The target is an SRPBCC domain-containing protein from Bacillales.

Target sequence: MSFESVPDPDIKSIETDYPKSGNWVQIPSGTDEITFSVKAENTETVLFWLIPTGTQTWTERKLIGYDINEGDNDFTLTWKIDKDSLHDHLKVQALGENKIMSDIINLFMEQ

Starting nanobody, numbered sequentially along the chain: QVQLVETGGGLVQPGGSLRLSCTASGFTLRRYKTRWVRQAPGKGLEWLSGIFPNIDIKTYADSVKGRFTISRDNAKNTLYLQMNSLQPDDTAVYFCAARSAPTFYAGILEEAPTYWGQGTQVTVSS

Here is the predicted structure of the unmutated complex.
């Protein structure tokens, strides 16, 4: 048997340019960009999904980017915000060799 | 013109300290994921420490945690590495590197290259 067992992806943190209140990132009105910074172990790629809040909204998901591990376990994405307001989940999906882990923070920006 | 320039290397005795500097020109260092990497004689690259773009969150390799401290002075557009308790195993060429976050705009994901300095030699010997 030539396969090796590898540890599961492990998202350690999701940080942004703006403060959180609870699990909601408070983005000032009129903001035109935000940078997400993720630390994740045992992870080769991180996908960034934007999903409207509400019931059964997964089918409205939009992939807004990805980043690949450069050996430091740190993953970043800058999103040039193209909406006047935000009430959305940011879903971070960490992809390992054989496994996936996800975590969510929420984005709030008034019009 | 984009450039990173490392300074502060030199010869030091075991147990000594050095402070490395990396000054960026042609771009704003704060907006970039920045890091220190070293290459010991005959070996590959070893990531040591980094700072996330825009925020002052720092990460360290286990091999240097507690001995090395990374910092960034945004006014001087300069990244620092304070190295304490140096040992012969720390002998290497030390590089700084910077890369912007991939940027999503209007349905397009744009990536930027990694910029590297030319390196500065650190030699630890008795």
């Amino acid at each position: 048997m030539s396969f090796e067992s590898v540890p599961d992806p492990d998202i350690k943190s999701i940080e942004t340019d703006y403060p959180k209140s609870g699990n909601w990132v408070q983005i000032p009105s009129g903001t035109d960009e935000i940078t997400f910074s993720v630390k994740a172990e045992n992870t080769e790629t991180v996908l960034f999904w934007l999903i409207p809040t509400g019931t059964q909204t997964w089918t409205e998901r939009k992939l807004i980017g990805y980043d690949i591990n450069e050996g430091d376990n740190d993953f970043t994405l800058t999103w040039k915000i193209d909406k006047d307001s935000l009430h959305d989940h940011l879903k971070v999906q960490a992809l390992g060799e054989n496994k996936i882990m996800s975590d969510i923070i929420n984005l709030f920006m008034e019009q | 013109q984009v450039q990173l320039v490392e300074t502060g290397g030199g010869l030091v005795q075991p147990g000594g300290s050095l402070r490395l500097s990396c000054t960026a020109s042609g771009f704003t260092l704060r907006r970039y994921k920045t890091r220190w990497v070293r290459q010991a004689p005959g070996k590959g690259l070893e990531w040591l420490s980094g700072i996330f773009p825009n925020i002052d969150i720092k990460t360290y390799a286990d091999s240097v945690k507690g001995r090395f401290t990374i910092s960034r002075d945004n006014a001087k557009n300069t990244l620092y590495l304070q190295m304490n308790s140096l040992q012969p195993d720390d002998t290497a060429v030390y590089f700084c590197a910077a890369r912007s976050a991939p940027t999503f705009y209007a349905g397009i994901l744009e990536e930027a290259p990694t910029y590297w300095g030319q390196g500065t030699q650190v030699t630890v010997s008795s």

None of these binders has been made or tested, and all structures and binding effects are computed predictions.

## Candidate 1: F52R and R99N

Mutating the binder with F52R in CDR2 and R99N in CDR3 gives a far poorer predicted binder than the starting design. In that design, F52 rests on target S37, K39 and D74, while R99 forms salt bridges with target D67 and E70. The candidate cannot be placed reliably on the target. Losing either the aromatic packing or the charge pairing could be responsible.

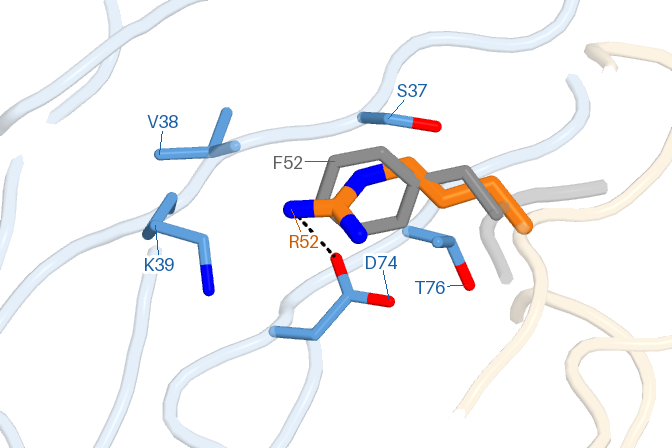
F52R near target S37, K39 and D74, with the old side chain in gray, the new one in orange and target residues in blue. Here and below, any dashes link polar atoms that lie close in one sampled model; the text counts only contacts that most of the models share.

## Candidate 2: F104L

With F104L in CDR3, the nanobody is a much poorer predicted binder. F104 lies against target K62, I64 and W79, and its backbone hydrogen-bonds to the target backbone at T78 and K80. Leucine yields no dependable model of the complex. Since it too is hydrophobic, the site probably calls for the size or flat shape of the phenyl ring.

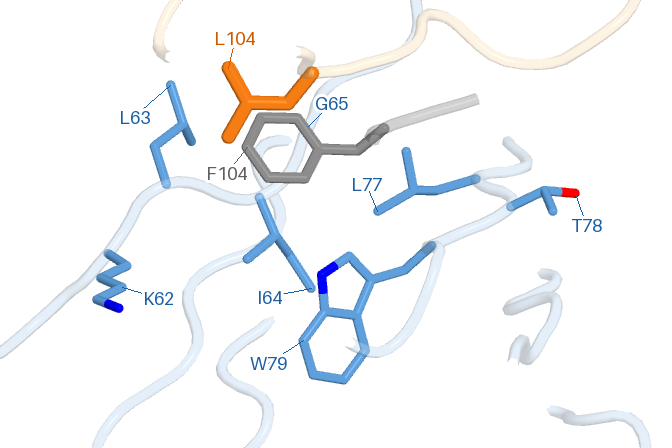
F104L beside target K62, I64 and W79.

## Candidate 3: I57H

The CDR2 mutation I57H produces a better predicted binder, which becomes the running best. Histidine lies against target E15 just as isoleucine does, but a polar ring may be a more suitable neighbor for a carboxylate. Elsewhere, binder R35 gains a salt bridge to target D72, F52 reaches target E15, and T114 hydrogen-bonds to target E70. Binder T59 loses its hydrogen bond to target D74.

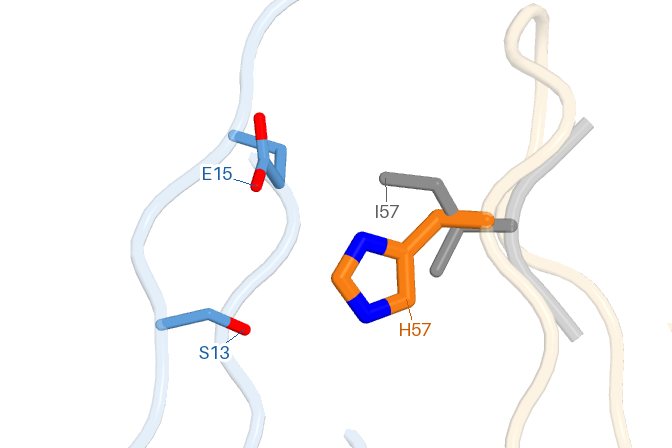
I57H with target S13 and E15.

## Candidate 4: A101S and P113T

Together, A101S and P113T in CDR3 make a better predicted binder, and both are carried forward. A101 sits against the target strand at T76, L77 and T78. Serine stays on the first two of these and adds a hydrogen bond to T76, while binder position 113 has no lasting contact before or after. The new bond is a plausible source of the gain, although neither mutation is tried alone. The improvement comes despite binder K33 and T114 losing their links to target E70, and F52 leaving target E15.

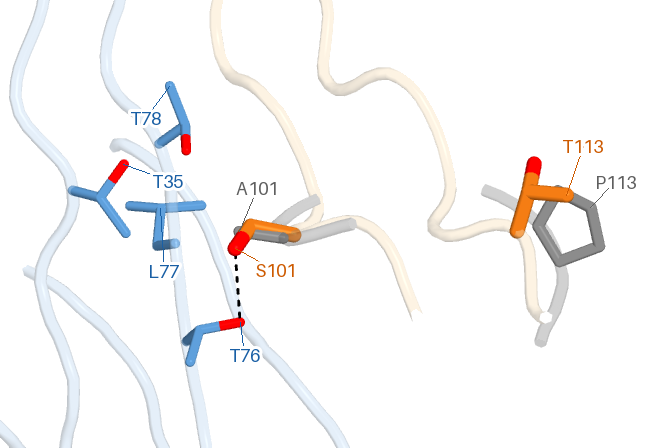
A101S and P113T, shown with target T76, L77 and T78.

## Candidate 5: T103I and E111P

The candidate carrying T103I and E111P, both in CDR3, is a better predicted binder and takes over as the running best. T103 touches target T78 and K80, whereas isoleucine touches only K80. Binder position 111 makes no persistent contact in either form. Binder K33 and F52 settle against target D74 and E15 respectively, and H57 gives up a hydrogen bond to E15.

Isoleucine may suit the hydrocarbon stem of the target lysine, while proline may stiffen the loop and removes a negative charge from a binder facing an acidic surface. Their contributions cannot be separated.

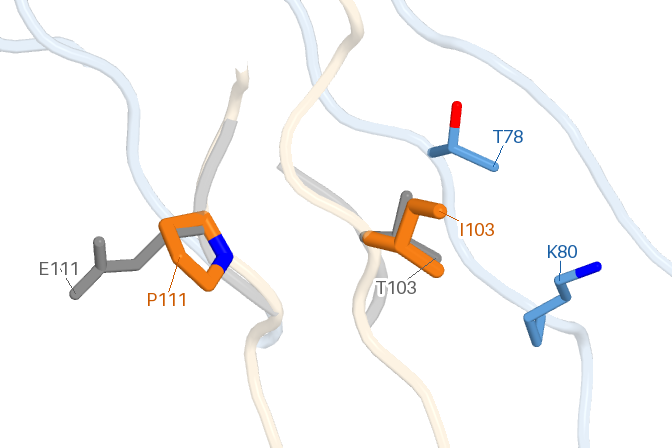
T103I and E111P, shown with target T78 and K80.

## Candidate 6: T114S

T114S in CDR3 leaves predicted binding essentially unchanged and is not kept. T114 only grazes target E70, and serine has no stable contact, so the threonine methyl group seems to matter little. The model also loses the packing of binder K33 on target D74 and the salt bridge from binder R35 to target E70, without evident cost.

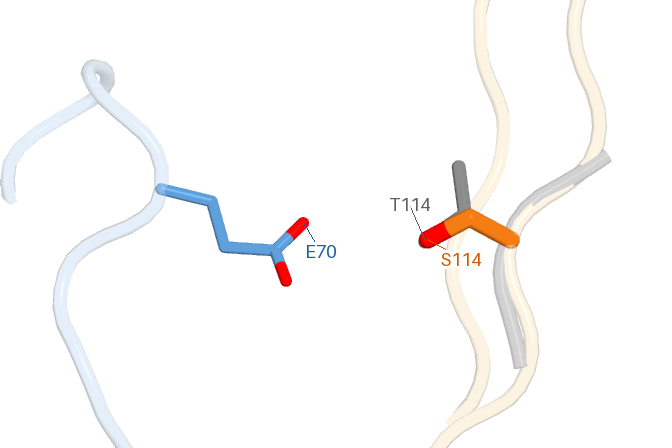
T114S near target E70.

## Candidate 7: L109Y

L109Y in CDR3 results in a far poorer predicted binder. Like leucine, tyrosine covers target G65 and Y66. It even adds a hydrogen bond to the Y66 backbone, and binder P102 gains contact with target L77. These contacts do not explain the decline, though the larger, stiffer side chain may be awkward to accommodate against the strand.

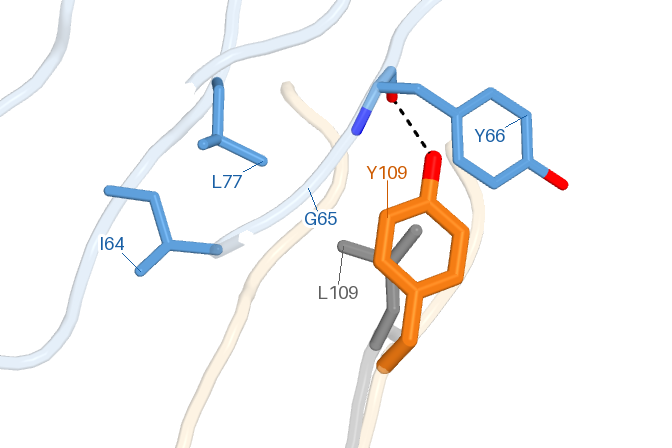
L109Y against target G65 and Y66.

## Candidate 8: H57E and R99E

Introducing H57E in CDR2 and R99E in CDR3 makes a much poorer predicted binder. Binder position 57 trades packing on target E15 for a salt bridge with target K39. At position 99, a carboxylate now sits beside target D67 and E70, the acids that arginine pairs with, and binder R35 also loses its bridge to E70. Repulsion at this acidic patch is the likeliest cause, although H57E may share in the loss.

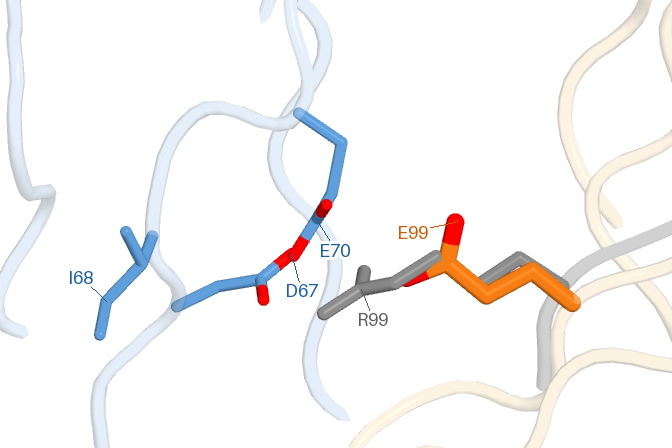
R99E facing target D67 and E70.

## Candidate 9: Y105R

With Y105R in CDR3, the candidate is neither a better nor a poorer predicted binder, and the running best keeps tyrosine. Both side chains lie along target K80, although arginine brings a like charge close to it. The long, flexible arginine and lysine may be able to maintain contact while water screens their charged ends.

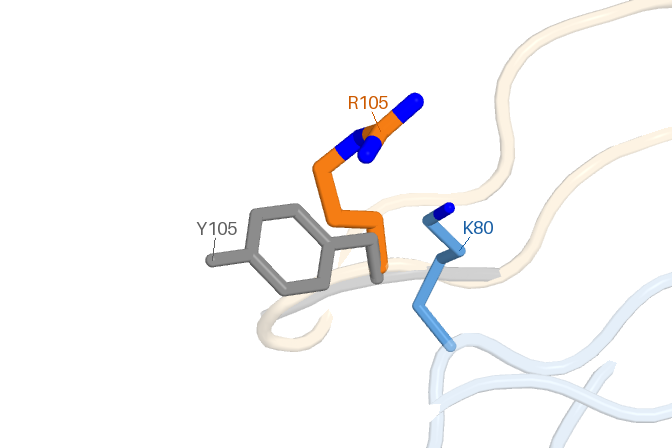
Y105R alongside target K80.

## Candidate 10: P53A

The CDR2 mutation P53A yields a far poorer predicted binder. Proline fits against target T35 and T76, whereas alanine merely brushes target S37. Binder F52 also leaves target E15, and T59 loses its hydrogen bond to target K39. Proline probably both supplies packing and holds the loop in a shape that positions its neighbors.

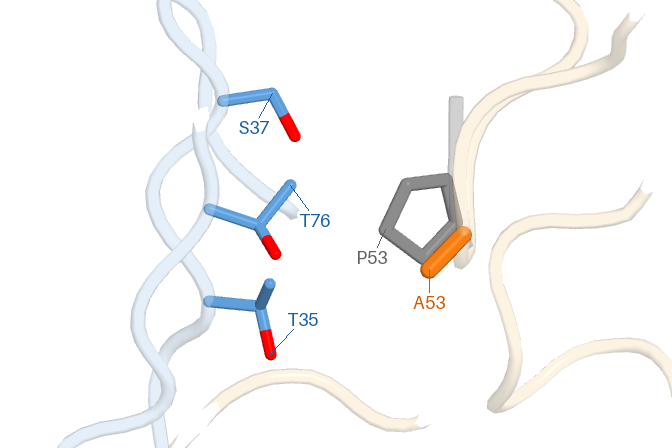
P53A with target T35, S37 and T76.

## Candidate 11: R35E and F104Q

Combining R35E in CDR1 with F104Q in CDR3 gives a much poorer predicted binder. R35 pairs with target E70 and leans on D72, but glutamate puts a negative charge near target D72 and D74. Q104 retains neither the packing on target I64 and W79 nor the backbone hydrogen bonds of F104. The nanobody shifts, separating its R31 from target E33 and breaking the bonds from its K33 to target D72 and D74. Either mutation could drive this disruption.

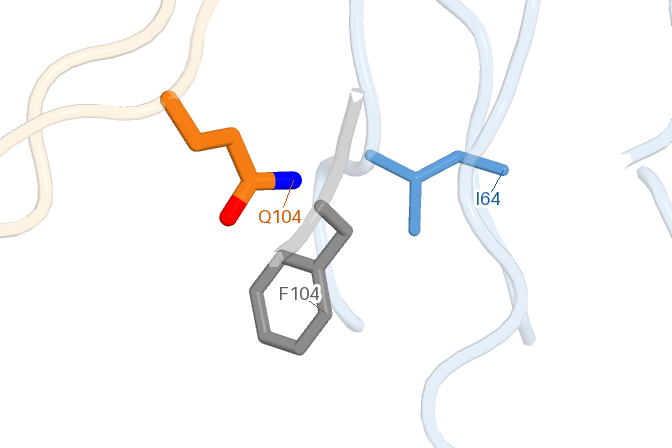
F104Q near target I64, with the old binder superimposed on the new pose.

## Candidate 12: I103L

I103L in CDR3 makes the nanobody a poorer predicted binder. Leucine keeps the contact with target K80 and also reaches T78. Farther off, binder F52 moves from target E15 to K39 and H57 gains a hydrogen bond to E15, while binder K33 loses its packing on target D74 and T59 its hydrogen bond to K39. These mixed changes offer no clear cause. The beta-branching of isoleucine may better support an extended backbone beside the target strand.

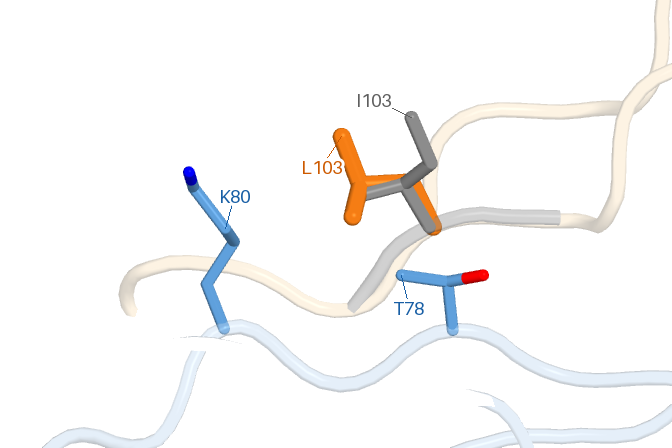
I103L beside target T78 and K80.

## Candidate 13: R35Y and F52N

R35Y in CDR1 and F52N in CDR2 add up to a far poorer predicted binder. In the running best, R35 forms a salt bridge with target E70, and F52 spans target E15, S37 and D74. The candidate has no trustworthy bound arrangement. Removing the positive charge at one site, the broad ring at the other, or both could account for that.

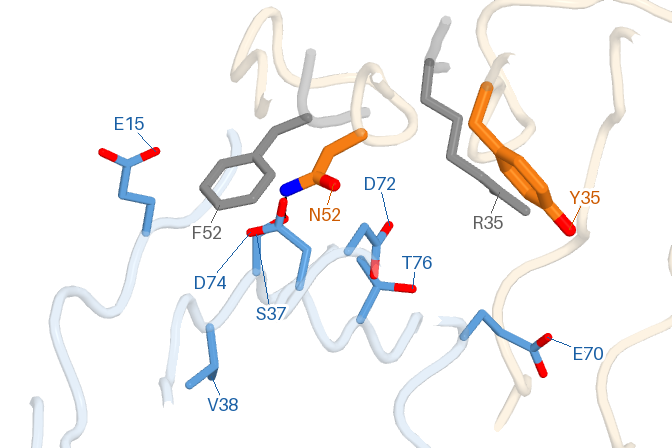
R35Y and F52N among target E15, S37, E70, D72 and D74.

## Candidate 14: H57I and L109P

Pairing H57I in CDR2 with L109P in CDR3 leaves a much poorer predicted binder, whose position on the target is uncertain. H57I undoes the earlier favorable change beside target E15. L109P removes the leucine that covers target G65 and Y66, and it restricts the backbone. Because the starting design docks with I57, proline is the stronger suspect.

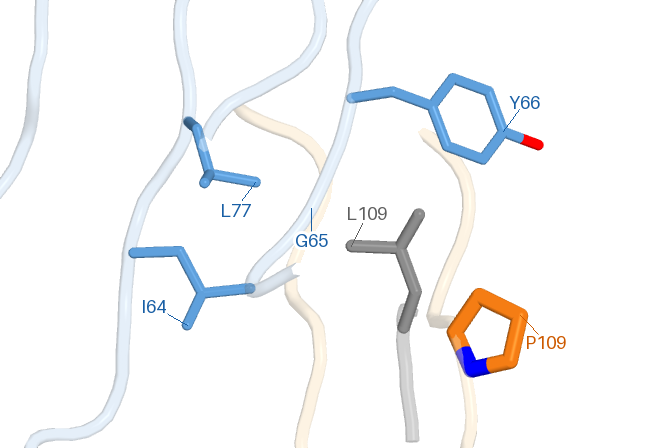
L109P next to target G65 and Y66.

## Candidate 15: F52P and S101Y

A nanobody with F52P in CDR2 and S101Y in CDR3 is a far poorer predicted binder. No convincing complex emerges, so only the old contacts offer guidance. Proline removes the ring lying on target E15, S37 and D74 and may distort CDR2. Tyrosine may be too bulky for the place where serine hydrogen-bonds to target T76.

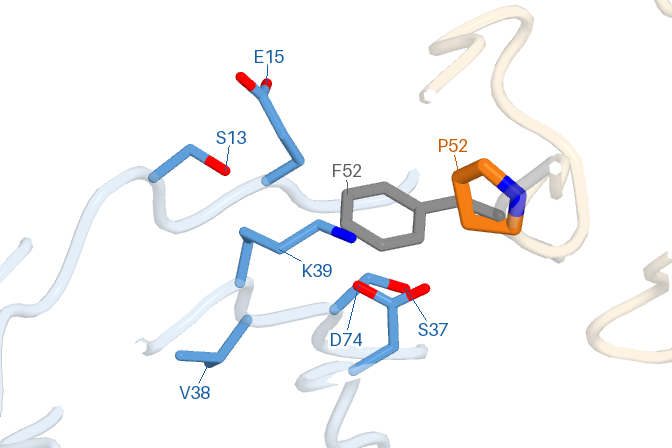
F52P near target E15, S37 and D74, with the variant superimposed on the earlier design's pose.

## Candidate 16: H57R and F104N

H57R in CDR2, together with F104N in CDR3, produces a much poorer predicted binder. Arginine stays on target E15 and adds a salt bridge to it. N104 preserves the backbone pairing, still touches target I64 and W79, and adds a hydrogen bond to the I64 backbone. However, binder F52 and I103 lose contact with target E15 and K80 respectively. One reading is that new polar bonds cannot replace the nonpolar surface of phenylalanine, though a cost from arginine cannot be excluded.

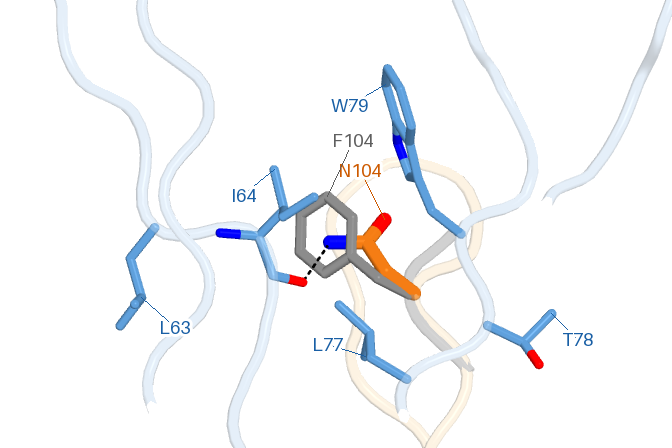
F104N with target I64, T78 and W79.

## Candidate 17: N54T and F104V

With N54T in CDR2 and F104V in CDR3, the candidate is a far poorer predicted binder and has no well-defined placement. N54 hydrogen-bonds to target D17 and T35, partners that the shorter threonine may not reach. Valine offers target I64 and W79 much less surface than phenylalanine does. A penalty there would agree with F104L, but this pair does not isolate it.

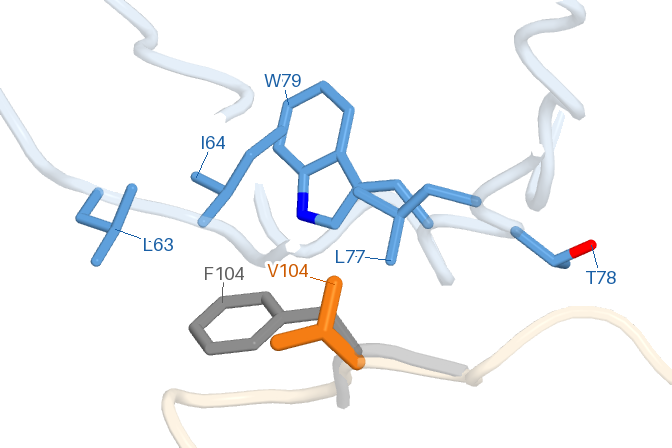
F104V near target I64, L77 and W79.

## Candidate 18: R35E and F104Y

The combination of R35E in CDR1 and F104Y in CDR3 is a much poorer predicted binder. Tyrosine preserves the packing and backbone bonds of F104 and also touches target K62. E35 gives up the salt bridge to target E70 and lies near the like-charged D72. Binder R99 loses its own bridge to E70, and K33 its hydrogen bond to the target D74 backbone. The contacts point toward the charge reversal, leaving the effect of tyrosine alone unknown.

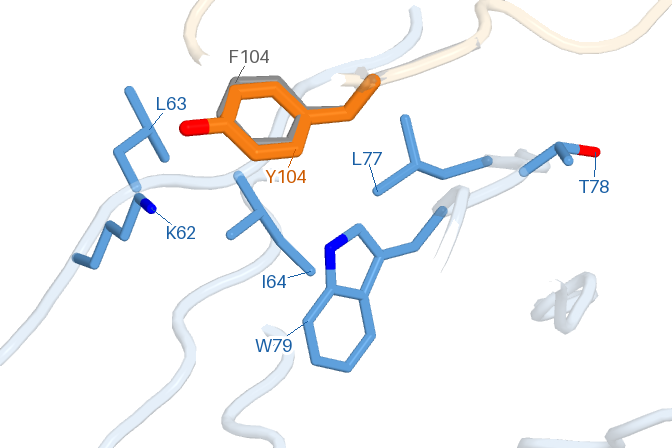
F104Y beside target K62, I64 and W79.

## Candidate 19: F52I

F52I in CDR2 gives a far poorer predicted binder. Phenylalanine reaches target E15, S37 and D74, of which isoleucine retains only D74. Nearby, binder N54 loses its packing on target D17 and its hydrogen bond to target T35, and H57 comes away from E15. The ring appears to seat the surrounding loop in a way that a smaller, branched side chain cannot.

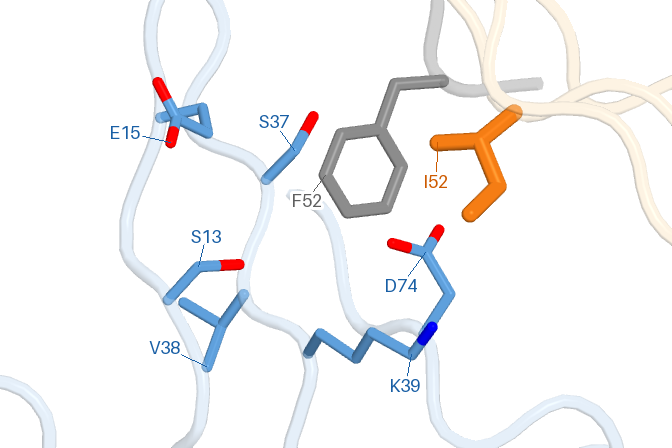
F52I with target E15, S37 and D74.

## The final design

The overall best is candidate 5, which carries I57H, A101S, T103I, E111P and P113T. It is a far better predicted binder than the starting nanobody, and its interface is modelled with confidence.

Final sequence: QVQLVETGGGLVQPGGSLRLSCTASGFTLRRYKTRWVRQAPGKGLEWLSGIFPNIDHKTYADSVKGRFTISRDNAKNTLYLQMNSLQPDDTAVYFCAARSSPIFYAGILEPATTYWGQGTQVTVSS

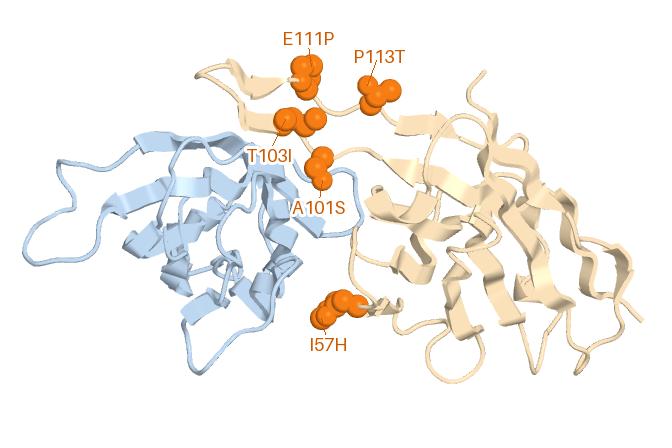
The whole final complex, with the target in pale blue, the binder in pale orange and the side chains that differ from the start as orange spheres.

## What the target wants

The predictions favor positive charge opposite the target's acidic residues. Binder R99 pairs with target D67 and E70, R35 with target E70, K33 with target D72, and R31 with target E33. Every candidate that replaces R35 or R99 fares much worse, although each also carries another mutation.

In CDR3, the favored arrangement bonds the backbone of P102 and F104 to the target strand at T78 and K80, with the phenyl ring on target I64 and W79. Leucine suits binder position 109. A small hydrogen-bonding serine at 101 and isoleucine at 103 each belong to an improving pair, while positions 105 and 114 tolerate the substitutions tried.

In CDR2, the models prefer phenylalanine at 52, proline at 53, and histidine over isoleucine at 57, with N54 hydrogen-bonding to target D17 and T35.

The predictions argue against acidic side chains at binder positions 35 and 99, smaller replacements for F52, P53 or F104, tyrosine or probably proline at 109, and leucine in place of I103. An added hydrogen bond or salt bridge is not enough to ensure a better predicted binder, and side-chain shape appears to count even when one hydrophobic residue replaces another.